# Editing a minibinder against a nucleotidyl transferase domain protein

The starting design is a 71-residue minibinder that lays two helices and their connecting loop against its target, a polymerase nucleotidyl transferase domain-containing protein from unclassified Elusimicrobiota. All structures here are computed, so every effect on binding is a prediction, not a measurement.

Target: MAKTQNKIKEIIKEYIVLLSQDIEIRKIILFGSFAKGKHYKDSDIDLAIISPDFRDKDHIENMKFLIYKTINLEGPPIEPLPYTPEEYKKCDSRSFLAEIKRTGKVIFSH

Starting design: MTEEEKIKEVKKLLKKIKQIIYVVDNIIERVEALGDYIPENKTVEETVEKLEDLKDEVLGVLINRIEEVLN

Predicted starting complex, target first:
């Protein structure tokens, strides 16, 4: 249990370093099984990434960038979801982002 | 690179291929079920098609890396 948590934190930190080379990260929220404490060793790492740089490209291009940055990482799969600060601030209460905000844990904020 | 090192690297790349398929397919499922992540003025079908193209593109990169290791 403790070894898995440390490894997950290390993988997320490495991912943040890679992303920061190309975008300004405003906030990252861990959600899904890891945020709820219901994870297994094979559980994916679910991250919502908030960046003002996601305004400049369409949603699929932002998703492609995030997924490409996972190619050189070891460990469990990372499911990255891109959001703008505007989307984060003003989201429909029924949206998946609203669920992420309610149930997730902010693990990075700048 | 030794034969043992090549085998180890190929196995690692194959694992990453499986992970990418899993991740992108989960996103596609969310788009189909909930309508999430659909760009403005696009349909579910158009969005799924673009996600399938993304998956193919990333897999192509990983397959090329496998070929480079084996070369």
């Amino acid at each position: 249990m403790a070894k898995t948590q440390n490894k997950i934190k290390e993988i997320i930190k490495e991912y943040i370093v890679l992303l920061s080379q190309d975008i300004e990260i405003r906030k990252i929220i861990l959600f899904g099984s890891f945020a709820k404490g219901k994870h297994y060793k094979d559980s994916d790492i679910d991250l919502a990434i908030i960046s003002p740089d996601f305004r400049d490209k369409d949603h699929i291009e932002n998703m492609k960038f995030l997924i490409y940055k996972t190619i050189n990482l070891e460990g469990p799969p990372i499911e990255p979801l891109p959001y703008t600060p505007e989307e984060y601030k003003k989201c429909d209460s029924r949206s998946f982002l609203a669920e992420i905000k309610r149930t997730g844990k902010v693990i990075f904020s700048h | 690179m030794t034969e043992e090192e090549k085998i180890k690297e190929v196995k690692k790349l194959l694992k990453k291929i499986k992970q990418i398929i899993y991740v992108v397919d989960n996103i596609i499922e969310r788009v189909e079920a909930l309508g999430d992540y659909i760009p403005e003025n696009k349909t579910v079908e158009e969005t799924v098609e673009k996600l399938e193209d993304l998956k193919d593109e990333v897999l192509g990169v990983l397959i090329n890396r496998i070929e480079e290791v084996l070369n």

On the binder's first helix, Lys12, Lys16, Gln19 and Tyr22 follow the target's stretch from Thr70 to Pro77, while Val23, Ile27 and Arg30 gather around target Glu79. The binder's loop sets Tyr37 against target Met63, Leu81 and Tyr83. Its second helix runs along the target helix carrying Ile60, Lys64 and Tyr68. Each variant is compared with the parent sequence, meaning the best design so far.

## Val23→Arg

Binder Val23, in the first helix, rests against target Glu79. With arginine there, the variant is expected to be a much weaker binder and is dropped. No reliable pose emerges. Although arginine could in principle pair with glutamate, the space probably cannot take so long a side chain.

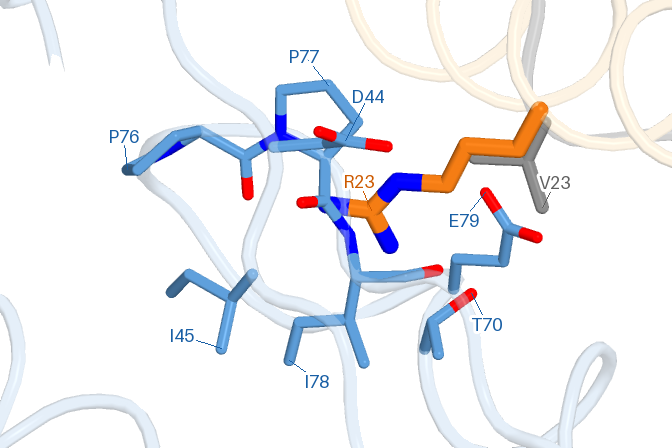
Val23→Arg overlaid on the parent's pose, with the old side chain gray, the new one orange and target residues, including Pro77, Ile78 and Glu79, blue. Throughout, dashed lines are the polar contacts of just the one model drawn; some don't hold up in repeat predictions, and the text doesn't count them.

## Lys50→Arg

In the binder's second helix, Lys50 leans on target Ile60. This variant is expected to be a stronger binder and becomes the parent sequence. Arg50 keeps that contact and adds salt bridges to target Asp58 and Glu61. Its broad guanidinium group likely spans the two carboxylates better than lysine's single amine can.

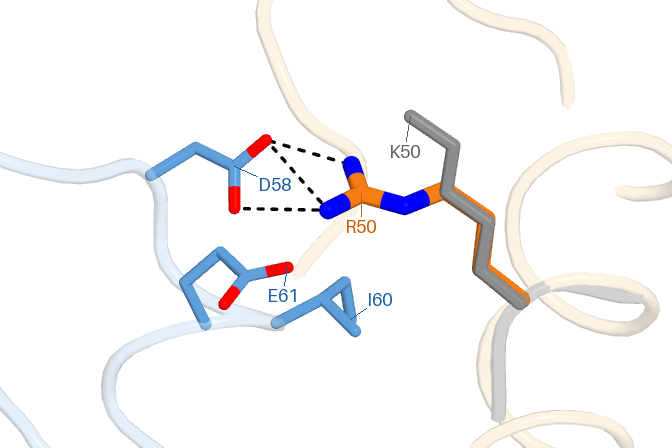
Lys50→Arg beside target Asp58, Ile60 and Glu61.

## Ile27→Lys + Tyr37→Glu + Arg50→Asn

In the parent sequence, Ile27 touches target Met63 and Glu79, Tyr37 touches target Met63 and Leu81, and Arg50 holds its salt bridges. A much weaker binder is expected, so the parent stays.

Lys27 keeps target Met63 and hydrogen-bonds to the backbone of target Pro80. Glu37 lies against target Leu81 and Phe96, and Asn50 retains only target Ile60. Lost salt bridges and new charges on a greasy surface could both contribute.

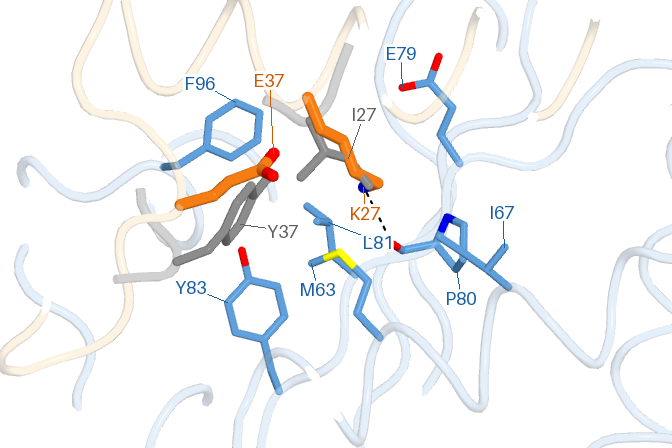
Tyr37→Glu and Ile27→Lys among target Met63, Pro80, Leu81 and Phe96.

## Tyr37→Phe

This edit removes the hydroxyl from the binder's loop tyrosine, which sits on target Met63 and Leu81. The result is expected to be a stronger binder, and Phe37 is carried forward. The ring keeps both contacts and also reaches target His59 and Tyr83. Without a polar tip to satisfy, it may settle more fully into this largely hydrophobic patch.

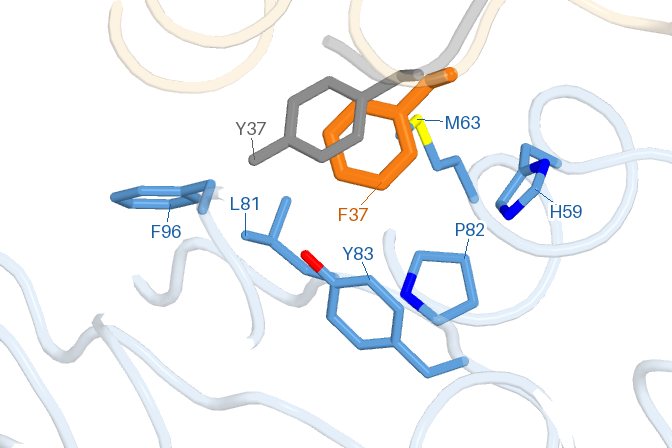
Tyr37→Phe with target His59, Met63, Leu81 and Tyr83.

## Arg30→Leu + Leu54→Val + Arg65→Lys

Binder Arg30 forms a salt bridge with target Glu79 and touches target Phe96. On the second helix, Leu54 meets target Lys64, while Arg65 contacts target Ile71 and hydrogen-bonds to target Asn72. The variant is expected to be a far weaker binder and is discarded. It has no dependable bound arrangement, and with three side chains shortened together, none can be singled out.

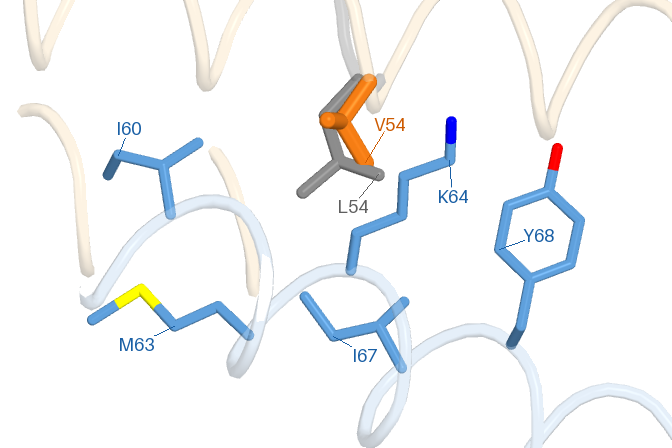
Leu54→Val superimposed on the parent's pose, near target Ile60, Lys64 and Tyr68.

## Leu54→Arg

Here only binder Leu54 changes, at its contact with target Lys64. Arginine is expected to make a much weaker binder, and leucine stays. The model cannot place this variant with confidence. Leucine probably suits the hydrocarbon stem of the target lysine, whereas arginine brings extra length and a like charge.

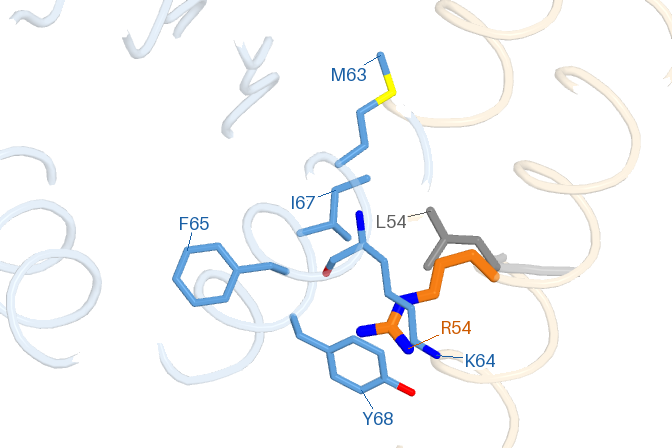
Leu54→Arg laid onto the parent's pose, with target Met63, Lys64, Ile67 and Tyr68.

## Ile20→Asn + Ile27→Leu

In the binder's first helix, Ile20 grazes target Ile67, Thr70 and Ile71, and Ile27 contacts target Met63 and Glu79. This variant is expected to be a much weaker binder and is not kept.

Asn20 remains at the margin, and Leu27 keeps only target Met63. Elsewhere, hydrogen bonds appear to target Asp44 and Glu79, while binder Glu57 stops packing against target Tyr68. A polar amide beside the target's isoleucines may be costly, but the contacts do not clearly explain so large a drop.

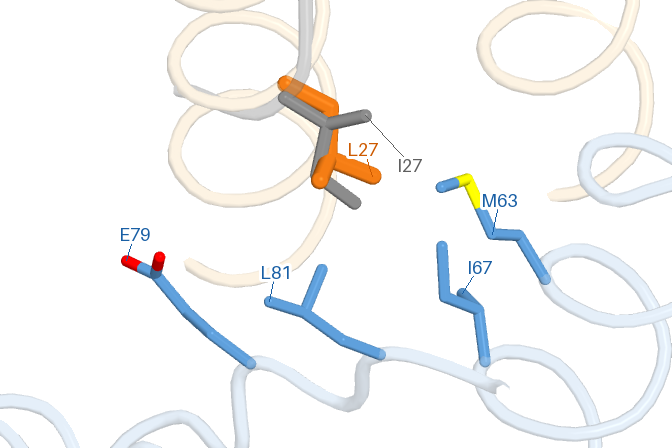
Ile27→Leu near target Met63, Ile67, Glu79 and Leu81.

## Arg30→Leu + Val69→Thr

Binder Arg30 engages target Glu79 and Phe96, whereas Val69, near the end of the second helix, has no lasting target contact. The pair is expected to give a far weaker binder, leaving the parent unchanged. No trustworthy pose is available to inspect. Removing the salt bridge may matter in this setting, or threonine may disturb the binder's own helix.

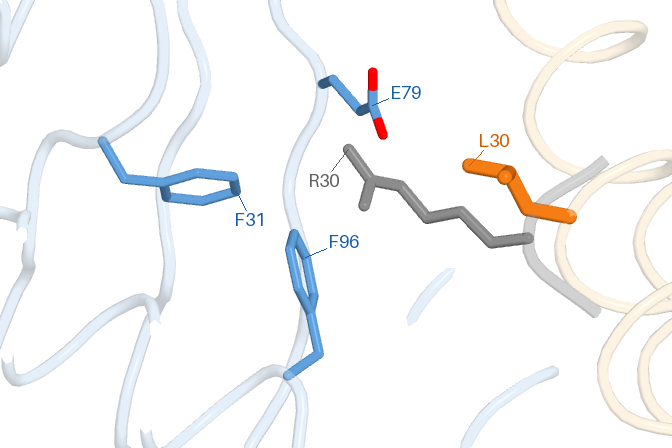
Arg30→Leu overlaid on the parent's pose, with target Phe31, Glu79 and Phe96.

## Ala33→Val + Asp36→Leu

Ala33, late in the binder's first helix, makes no consistent target contact, and Asp36 in its loop only brushes target Phe96. The variant is expected to be a stronger binder, and both edits enter the parent sequence. Leu36 now rests on that ring, while Val33 still has no regular partner. Replacing a carboxylate with hydrocarbon beside an aromatic ring is a plausible gain, though an indirect contribution from Val33 cannot be excluded.

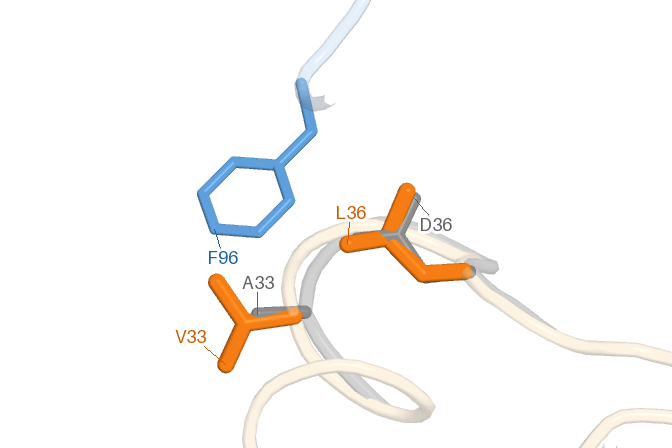
Asp36→Leu and Ala33→Val with target Phe96.

## Phe37→Tyr + Arg50→Lys

Both edits restore starting residues. Binder Phe37 currently contacts target His59, Met63, Leu81 and Tyr83, and Arg50 bridges target Asp58 and Glu61. The reverted design is expected to be a much weaker binder and is set aside. Tyr37 loses target His59 and Tyr83, while Lys50 forms neither bridge and hardly reaches target Ile60. This mirrors the earlier single edits and suggests that chemically similar residues are not interchangeable here.

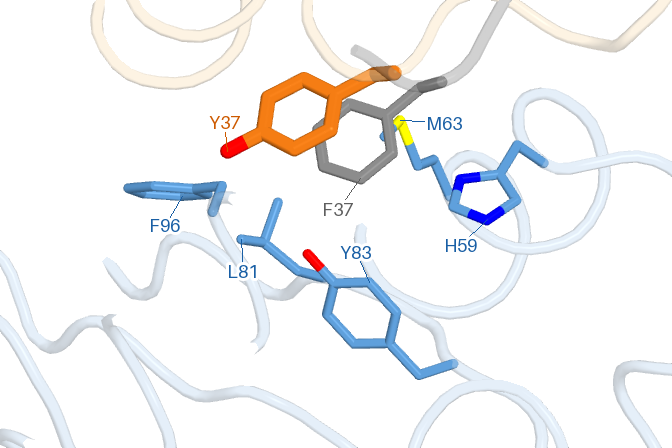
Phe37→Tyr beside target His59, Met63, Leu81 and Tyr83.

## Phe37→Thr + Arg50→Tyr

The same binder positions change: the ring lying by target Met63 and Leu81, and the arginine paired with target Asp58 and Glu61. A far weaker binder is expected, and neither edit is retained. Thr37 makes no sustained target contact, and Tyr50 touches only target Ile60. Binder Lys12 also loses its salt bridge to target Glu74. A few contacts appear elsewhere, but they apparently cannot replace the missing ring and charge pairs.

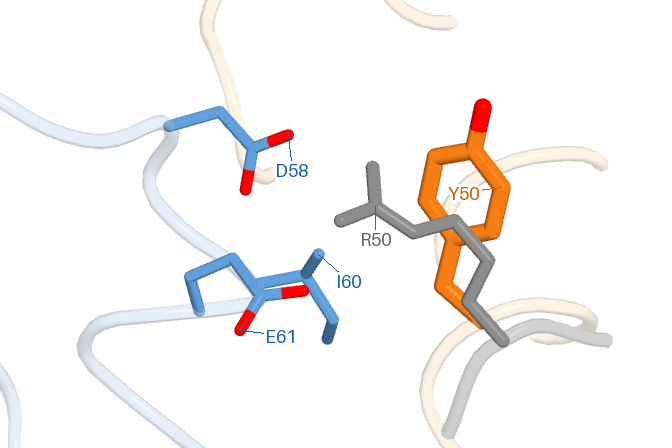
Arg50→Tyr with target Asp58, Ile60 and Glu61.

## Lys16→Met + Ile20→Tyr + Arg30→Gln

Binder Lys16 hydrogen-bonds to the target backbone at Thr70 and Leu73 and lies against target Ile71. Ile20 skims the surface nearby, and Arg30 engages target Glu79 and Phe96. Together the edits are expected to produce a much weaker binder, so they are dropped. No convincing pose results. Methionine cannot donate lysine's hydrogen bonds, tyrosine may crowd the target helix, and glutamine lacks the charge for a salt bridge, so any of them could contribute.

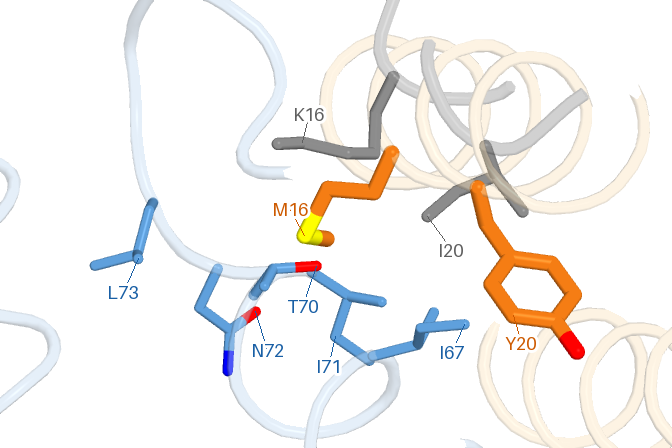
Lys16→Met and Ile20→Tyr near target Ile67, Thr70, Ile71 and Leu73.

## Arg30→Leu + Leu34→Gln + Leu54→Ile

Binder Arg30 pairs with target Glu79 and touches target Phe96, which Leu34 only grazes from a helical turn further on. Binder Leu54 sits against target Lys64. This variant is expected to be a stronger binder and becomes the parent sequence.

Leu30 covers target Leu81 and Phe96, Gln34 also meets that ring, and Ile54 keeps target Lys64. Binder Asn26 gains a hydrogen bond to target Glu79, perhaps offsetting the lost salt bridge. Arg30→Leu also appears in two variants predicted to be much weaker, so the accompanying edits evidently matter, and leucine alone cannot take the credit.

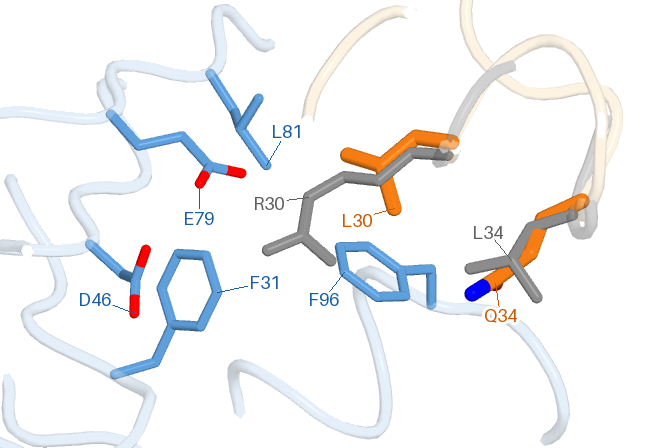
Arg30→Leu and Leu34→Gln with target Glu79, Leu81 and Phe96.

## Tyr22→Phe

Tyr22, on the binder's first helix, lies against target Asp44 and Pro77. The variant is expected to be about as strong a binder as the parent sequence, which stays. Phe22 makes the same contacts, suggesting that the hydroxyl adds little here.

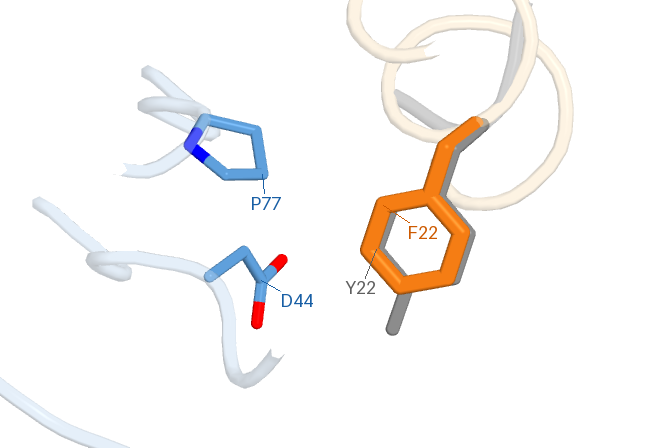
Tyr22→Phe beside target Asp44 and Pro77.

## Ile20→Val + Asn26→Gln + Gln34→Tyr

Binder Ile20 lightly touches target Ile67, Thr70 and Ile71, Asn26 hydrogen-bonds to target Glu79, and Gln34 rests on target Phe96. A binder of similar strength is expected, and the edits are not adopted. Val20 just reaches target Ile71, Gln26 loses the hydrogen bond, and Tyr34 has no stable partner, while binder Arg65 gains contact with target Ile71. Either the lost contacts are minor or the changes offset one another.

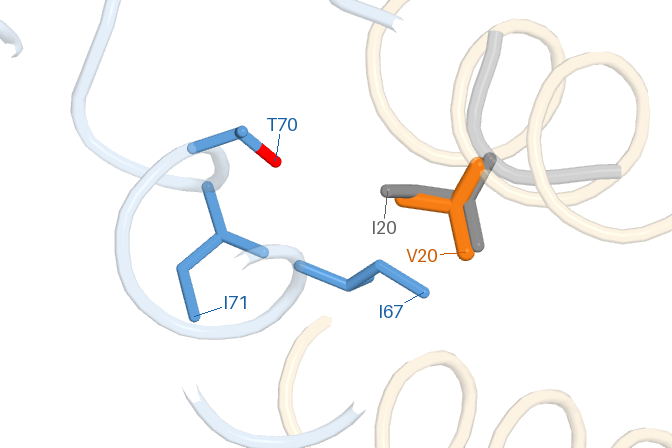
Ile20→Val near target Ile67, Thr70 and Ile71.

## Ile27→Val

This edit trims one carbon from binder Ile27, which now rests on target Met63 alone. The variant is expected to be neither a stronger nor a weaker binder to any clear degree, so isoleucine remains. Val27 holds the same contact, and a smaller branched side chain seems sufficient.

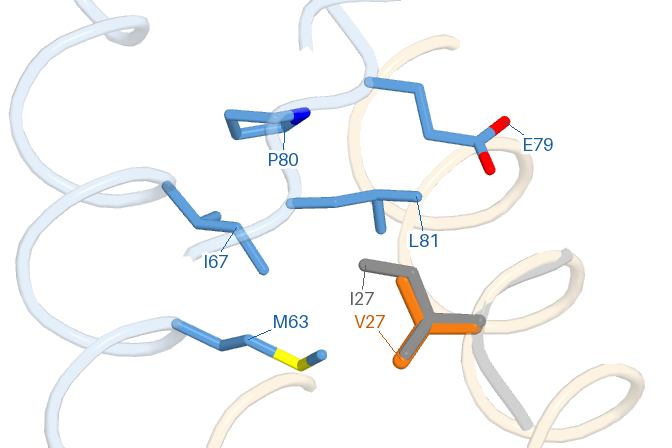
Ile27→Val with target Met63, Ile67, Glu79 and Leu81.

## The final design and what this target wants

The best design carries Arg30→Leu + Ala33→Val + Leu34→Gln + Asp36→Leu + Tyr37→Phe + Lys50→Arg + Leu54→Ile. It is expected to be a much stronger binder than the start, and its interface is modelled with confidence.

Final design: MTEEEKIKEVKKLLKKIKQIIYVVDNIIELVEVQGLFIPENKTVEETVERLEDIKDEVLGVLINRIEEVLN

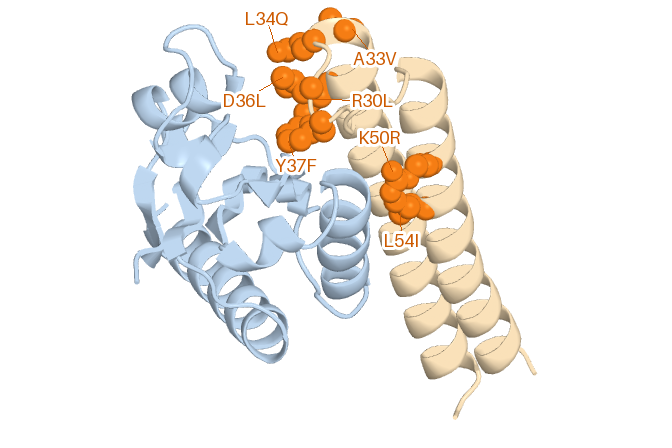
The final complex, with the target pale blue, the binder pale orange and side chains that differ from the start as orange spheres.

The predictions most clearly favor phenylalanine at binder position 37, against target His59, Met63, Leu81 and Tyr83, and arginine at 50, pairing with target Asp58 and Glu61. Each is supported by a single edit. They also favor covering target Phe96 with uncharged side chains, here Leu30, Gln34 and Leu36, although that evidence comes from combined edits.

Between these sites, the favored designs keep aliphatic side chains at binder positions 20, 23, 27 and 54. Valine serves about as well as isoleucine at 27, and either tyrosine or phenylalanine suits 22. They also retain polar links whose individual worth is untested: salt bridges from Lys12 to target Glu74 and from Glu57 to target Lys64, and hydrogen bonds from Lys16 and Gln19 to the target backbone and from Arg65 to target Asn72.

The predictions argue against arginine at binder position 23 or 54, and against combinations that give up both the ring at 37 and the arginine at 50. A nearby opposite charge is not enough reason to add a charged residue, since the side chain probably also needs room to reach it.